Client: The target is a CBS domain-containing protein from Acrasis kona: MTKQISDILKGRSGRKIITLTPNHNLADAVEIMARHNIHHIPIIEADSDKDSPNGRLQGIISDRDLRLHSRSPFDYGPGVRNNNDTMEKAVSDIMNDLNNHTISTIMTKSMVLTLKEDDSIINAIDVMKEADVSAIIITKDKNEIVDIVTRTDIMDVLKSIL

The starting nanobody, numbered sequentially, is: DVQLVESGGGLVQAGGSLRVSCAASGRTFSLAIVGWFRQAPGKEREFVAAINWNGGSTYYADSVKGRFTISRDSAKNTVYLQMNSLKPEDTAVYYCAAAKALIINGYYDPDDYDYWGQGTQVTVSS

Predicted complex (target, then binder):
């Protein structure tokens, strides 16, 4: 018996979904991911309208996107020694870089995987497996965001039926 | 890196009207939502109203729907709360709050707001 994504969403209707816009900087994304203990942030249009109050999906940014963008000075070659002054300069450089680049510069646009509430959970599993992604954004009419379904959410459903 | 300053509080008779303002300064381009919370003596801070910084979508607590109107003046980086038909139970310190993230299903939760003003007293006499 095949269940739909809506069956996952009904079980947790009203959960918080944290979003940012392409005009936010990378430092905002880092802070939000850390504060809310999340690894993916849906990126919505900077100006949403009353017909789409959740906002229309523009992309997604992940902690992987941030790691690939950031070149940490702590990732030194052999023999590099840290000291307080070098560490302070490195942290300052990282923060300046994060504050000076917007989400739009690194967010995933062309490979944003979405499904609808009436798609099957099996479809979601297949998409996650084939595309090697840990999250899928759920949308409705006009690409408005409804929710995000993670690998963990799928595992929780599987646990409940085993 | 965002500062919020409330103004416009005061004493008003029941049934009267009052408008409170929240002026934002600093990195205001990063804001997604601005809201009003209130706290009466001995009570927890409660949600009143919120407005998306862009786009203008509005949200209201049931206790103020139809009486209060939230709006923004983007040219002044200011959010207003027009309070009509005031009741003694509206007496509270009103706080402006703002967040960087638009949190679907979370606009009512004070823990999800990043920046807070100092509050402005609104007193409604019977």
């Amino acid at each position: 018996m095949t269940k739909q994504i809506s069956d996952i969403l009904k079980g947790r209707s009203g959960r918080k979904i944290i979003t940012l816009t392409p005009n936010h900087n990378l430092a905002d994304a880092v802070e939000i991911m850390a504060r809310h203990n999340i690894h993916h942030i849906p990126i919505i249009e900077a100006d949403s309208d009353k017909d789409s109050p959740n906002g229309r999906l523009q992309g997604i940014i992940s902690d992987r996107d941030l790691r690939l963008h950031s070149r940490s000075p702590f990732d030194y070659g052999p023999g590099v020694r840290n000291n307080n002054d070098t560490m302070e300069k490195a942290v300052s450089d990282i923060m300046n870089d994060l504050n000076n680049h917007t989400i739009s510069t690194i967010m995933t646009k062309s490979m944003v995987l979405t499904l609808k509430e009436d798609d099957s959970i099996i479809n979601a599993i297949d998409v996650m497996k084939e595309a090697d992604v840990s999250a899928i954004i759920i949308t409705k009419d006009k690409n408005e965001i409804v929710d995000i379904v993670t690998r963990t959410d799928i595992m929780d459903v599987l646990k409940s039926i085993l | 890196d965002v500062q919020l300053v409330e103004s416009g509080g005061g004493l008003v008779q029941a049934g009267g009207s009052l408008r409170v303002s929240c002026a934002a300064s600093g990195r205001t381009f990063s804001l997604a939502i601005v809201g009003w919370f209130r706290q009466a003596p001995g009570k927890e801070r409660e949600f009143v109203a919120a407005i998306n910084w862009n786009g203008g979508s509005t949200y209201y607590a049931d206790s103020v729907k139809g009486r209060f109107t939230i709006s923004r003046d983007s040219a002044k980086n200011t959010v207003y709360l027009q309070m009509n038909s005031l009741k003694p139970e509206d007496t509270a310190v009103y706080y402006c709050a703002a967040a960087k993230a638009l949190i679907i299903n979370g606009y009512y939760d004070p823990d999800d707001y990043d920046y807070w003003g100092q509050g402005t007293q609104v007193t409604v006499s019977s």

Consultant: All structures and binding changes here come from computer predictions, not measurements.

Client: The first candidate makes I104Y and N105S in CDR3. I104 pairs backbones with target I17 and rests against target I17 and N54; N105 touches target G14 and hydrogen-bonds to R15's backbone.

Consultant: The modelled interface deteriorates sharply, leaving no reliable placement. Tyrosine may be too bulky, or serine too short.

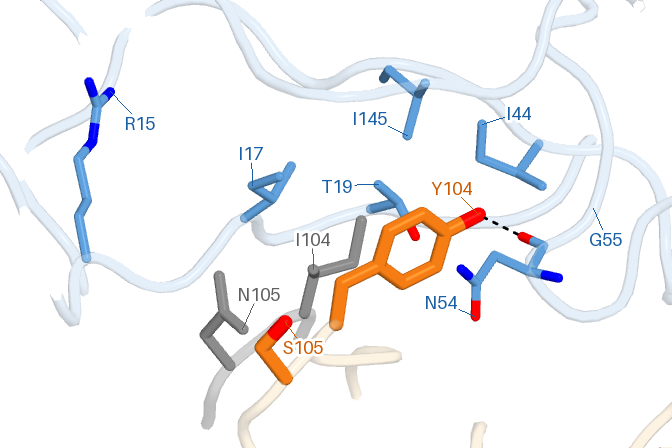
I104Y and N105S near target R15, I17 and N54, with old side chains gray, new ones orange and target residues blue. The close-ups each come from a single predicted structure, whose polar contacts are dashed; the description keeps to bonds found in a majority of the models.

Client: What about N54A in CDR2 with I103Y? Binder N54 touches target D47, and I103 lies against target K16 and I18.

Consultant: They are predicted to diminish binding greatly. With no dependable pose, crowding by tyrosine is only a guess.

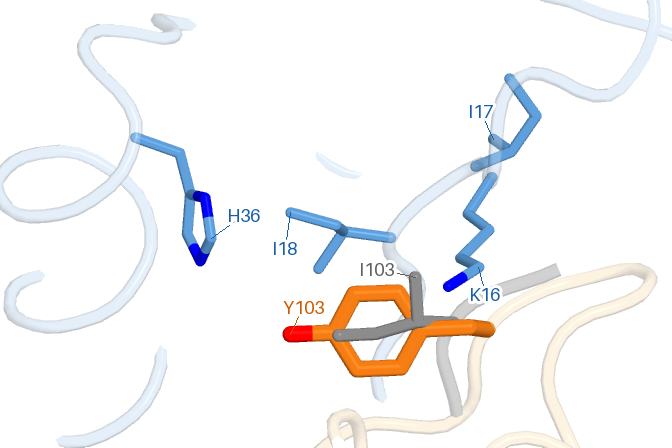
I103Y beside target K16, I17 and I18.

Client: And N54S with L102P? Binder N54 meets target D47, while L102's backbone hydrogen-bonds to target T19.

Consultant: The modelled interface deteriorates, and the pose is uncertain. Proline lacks a backbone NH, which could disturb pairing with this strand.

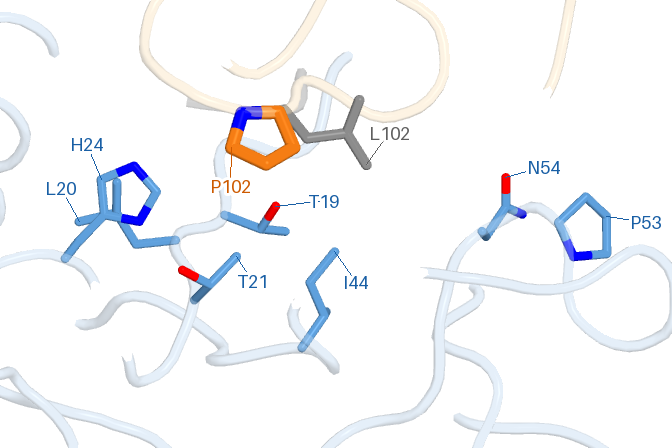
L102P near target T19, T21 and I44.

Client: Next come A99E and L102I. A99 has no lasting contact; L102 bonds to target T19.

Consultant: This pair is predicted to boost binding and becomes the best design so far. E99 forms a salt bridge with target R35, while I102 keeps the T19 bonds and reaches target I44. Charge pairing and a branched side chain suited to strands could both help.

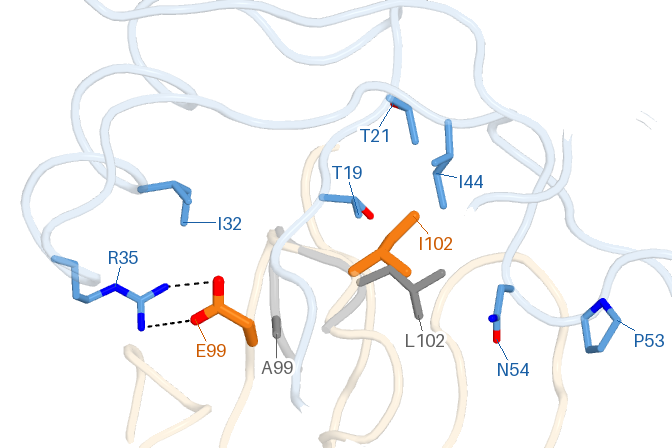
A99E and L102I with target T19, R35 and I44.

Client: On that background, what do I104V and N105E do? I104 contacts target I17 and N54; N105 contacts target G14 and R15.

Consultant: The modelled interface deteriorates severely. V104 preserves isoleucine's contacts, but E105 loses G14 and R15 and merely grazes target N54. That points toward position 105, without isolating it.

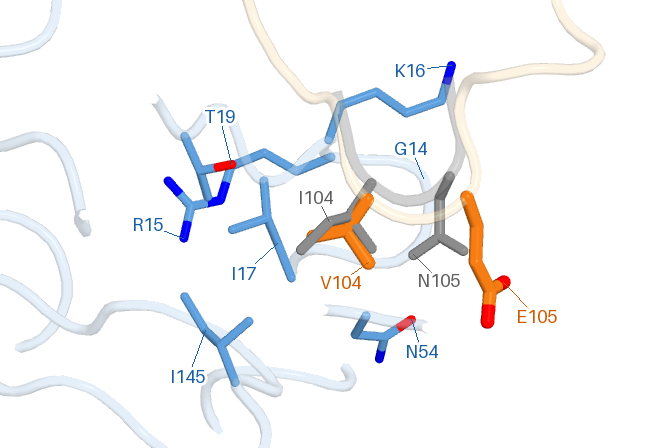
I104V and N105E near target G14, R15 and I17.

Client: How about S30Y in CDR1 with D112Y? S30 has a backbone hydrogen bond with target H24, and D112 a salt bridge with target K16.

Consultant: Predicted binding diminishes steeply, with no trustworthy pose. Tyrosine cannot replace the charge facing K16, and either ring might crowd the interface.

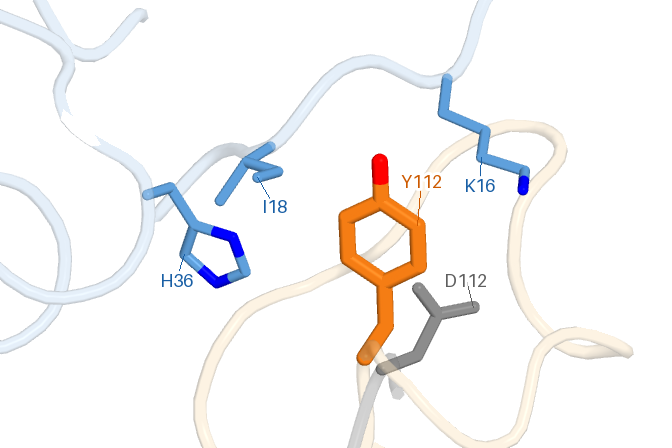
D112Y near target K16, I18 and H36.

Client: Suppose S30Y comes with D112Q instead, altering the same contacts with target H24 and K16?

Consultant: Again the modelled interface deteriorates badly and the placement is unclear. Both candidates add tyrosine at 30 and neutralize 112, so these causes cannot be separated.

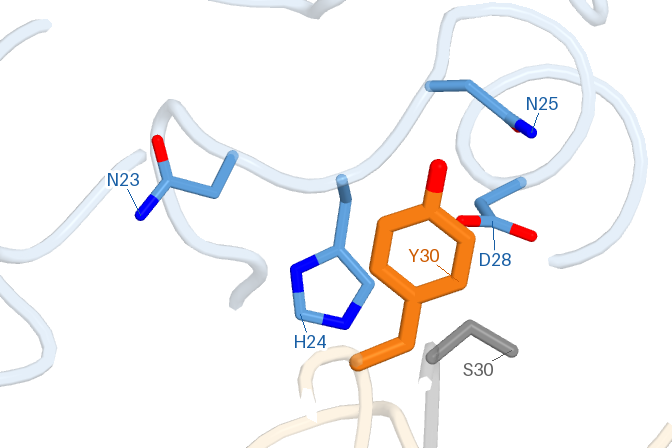
S30Y beside target H24, N25 and D28.

Client: Then E99D and I102P? E99 pairs with target R35; I102 contacts target T19 and I44.

Consultant: They are predicted to diminish binding substantially. Those contacts persist, and binder N54 gains a hydrogen bond to target A46's backbone, so the contacts don't explain the drop.

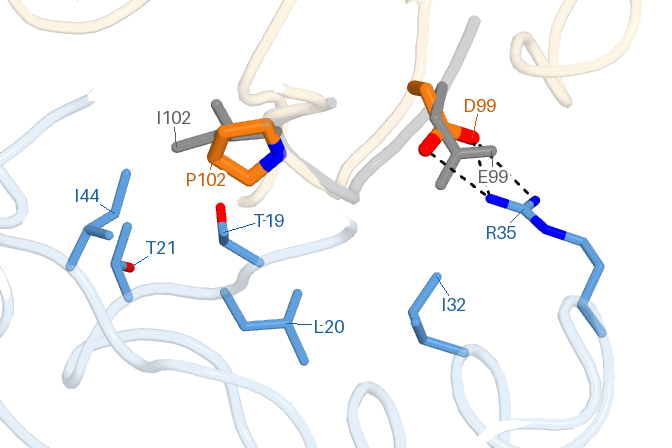
E99D and I102P with target T19, R35 and I44.

Client: Consider S57N in CDR2 and D114F. S57 has no consistent partner; D114 forms a salt bridge with target R35 but sits near target E31.

Consultant: The modelled interface improves, making this the best design so far. N57 hydrogen-bonds to target S48, and F114 lies against R35. The added bond may help, as may relieving repulsion from E31 while E99 still pairs with R35.

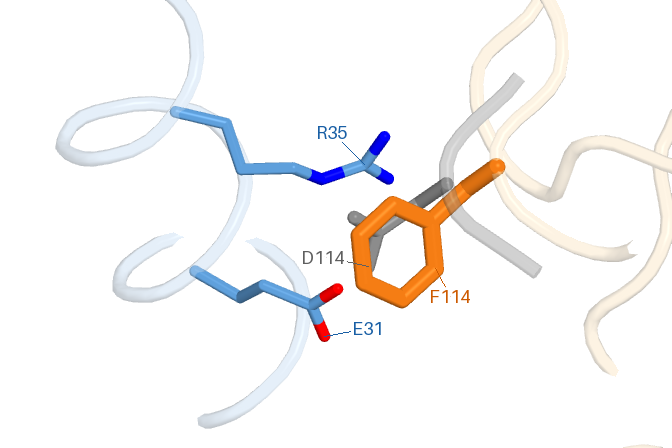
D114F beside target E31 and R35.

Client: From there, what about N52G and K100T? Binder N52 brushes target S48; K100 has salt bridges with target D28 and E31 and a backbone bond with H24.

Consultant: Predicted binding is essentially unchanged, so neither swap is kept. G52 loses its contact, and T100 retains only the H24 bond. Binder S30 gains a hydrogen bond to D28, perhaps offsetting the lost bridges.

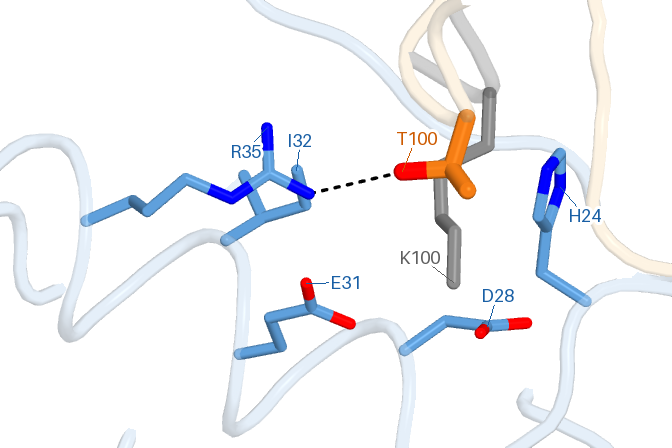
K100T near target H24, D28 and E31.

Client: And S30R with K100Y? Both old residues bond to target H24, and K100 also pairs with D28 and E31.

Consultant: The modelled interface deteriorates. Y100 spreads across target L20, H24, D28, E31 and I32, hydrogen-bonding to E31 and R35, and binder G55 gains a bond to target D47. R30 bridges to D28, but binder R27 loses that pairing. The added contacts may not repay the displaced salt bridges.

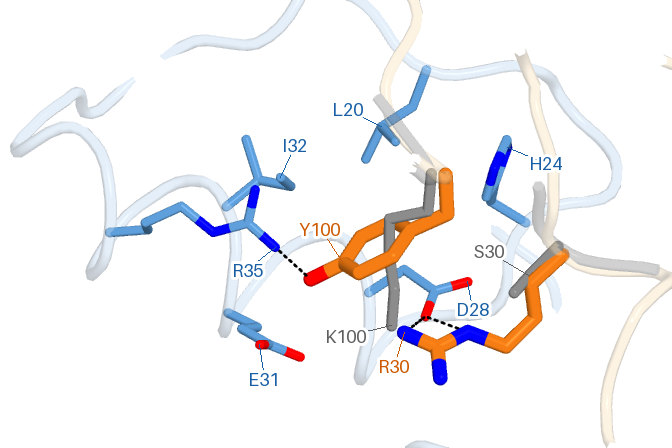
S30R and K100Y with target H24, D28, E31 and R35.

Client: What happens with D109E and D112N? Both aspartates form salt bridges with target K16.

Consultant: These swaps are predicted to diminish binding. E109 disengages, while N112 still touches K16 and hydrogen-bonds to it. Losing both charge pairs is the likely cost.

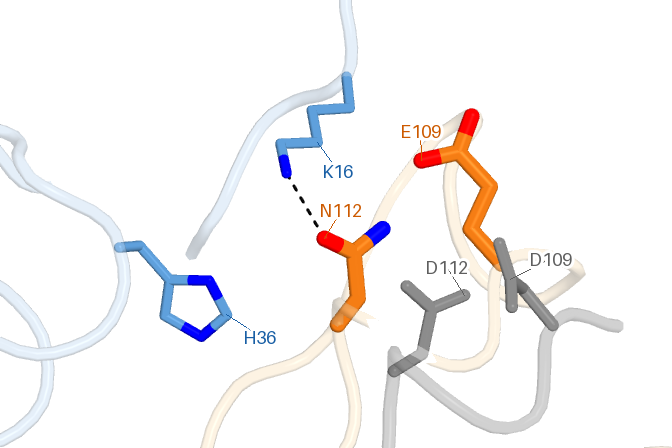
D109E and D112N near target K16 and H36.

Client: How do K100E and D112P fare? K100 pairs with target D28 and E31, and D112 with target K16.

Consultant: The modelled interface deteriorates drastically, with no credible pose. Glutamate would probably repel the acidic patch, while proline removes a charge and constrains the loop.

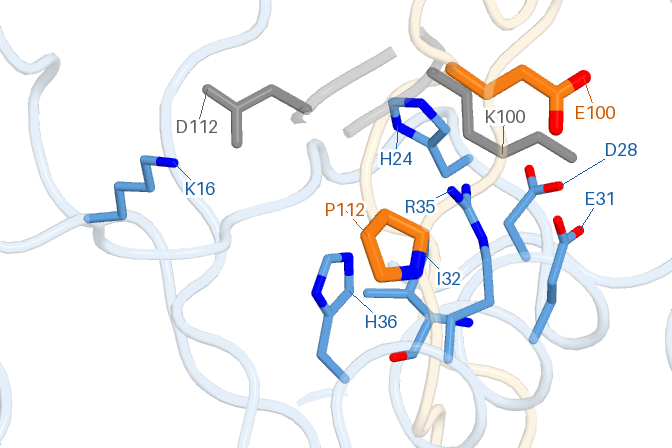
K100E and D112P laid onto the earlier design's pose, near target K16, D28 and E31.

Client: Now S30D and I104P? S30 bonds to target H24; I104 pairs backbones with target I17 and touches target N54.

Consultant: Predicted binding diminishes heavily. D30 keeps H24 but sits near the like-charged target D28. P104 still touches I17 but loses the backbone bond and target N54. Binder N105 also loses its bond to R15, and K100 its bridge to E31, suggesting a wider disturbance of the loop.

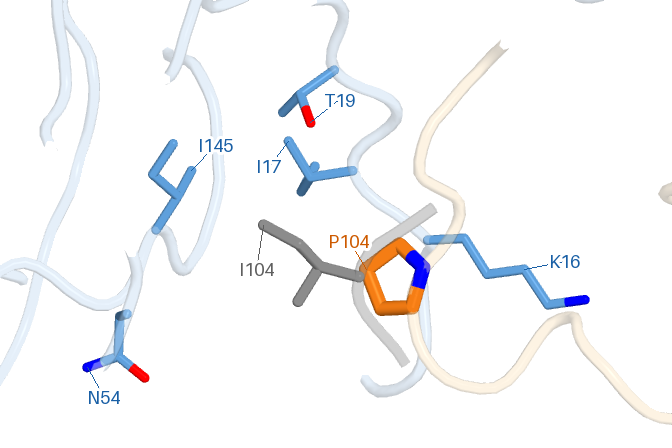
I104P beside target I17, T19 and N54.

Client: What of I102N and N105W? I102 contacts target T19 and I44; N105 contacts target G14 and R15.

Consultant: The modelled interface deteriorates. N102 keeps only the backbone pairing with T19. W105 shifts to target I17 and V146's backbone, which apparently cannot make up for losing I44, G14 and R15.

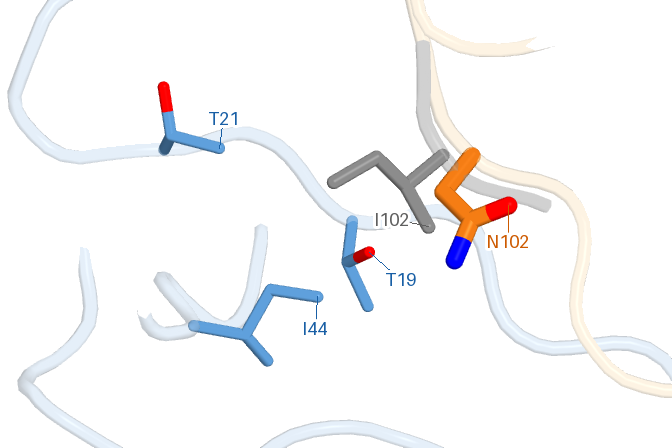
I102N near target T19, T21 and I44.

Client: And S30T with I103T? S30 bonds to target H24, and I103 rests on target K16 and I18.

Consultant: The pair is predicted to diminish binding. The contacts remain and offer no clear explanation, though threonine at 103 may cover I18 less well.

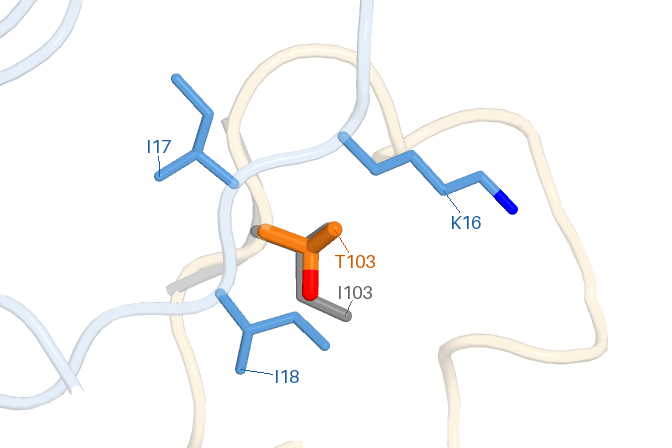
I103T beside target K16, I17 and I18.

Client: Which design is best overall?

Consultant: The one carrying S57N, A99E, L102I and D114F. Its modelled interface is confidently placed and improves greatly on the start: DVQLVESGGGLVQAGGSLRVSCAASGRTFSLAIVGWFRQAPGKEREFVAAINWNGGNTYYADSVKGRFTISRDSAKNTVYLQMNSLKPEDTAVYYCAAEKAIIINGYYDPDDYFYWGQGTQVTVSS

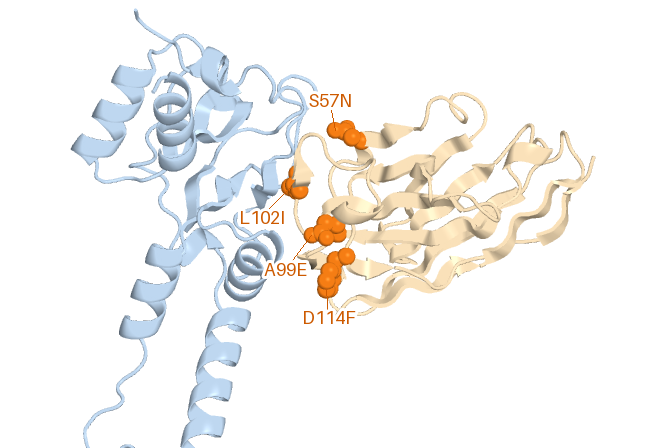
The final complex, with the target pale blue, the binder pale orange and side chains changed from the start as orange spheres.

Client: What does this target want from a binder?

Consultant: The predictions favor a CDR3 that pairs backbones with target I17 and T19, with isoleucines at binder 102 to 104 and asparagine at 105 against target G14 and R15. Around that core, they favor aspartates at 109 and 112 for target K16, glutamate at 99 and phenylalanine at 114 for R35, and asparagine at 57 for S48. Binder R27 and K100 meet the acidic D28 and E31, although threonine at 100 is tolerated alongside N52G. They favor keeping serine at 30 and avoiding proline or bulky rings in the strand-pairing stretch, acids facing D28 and E31, and loss of charge beside K16. Since every swap comes paired, each single-position preference remains an inference.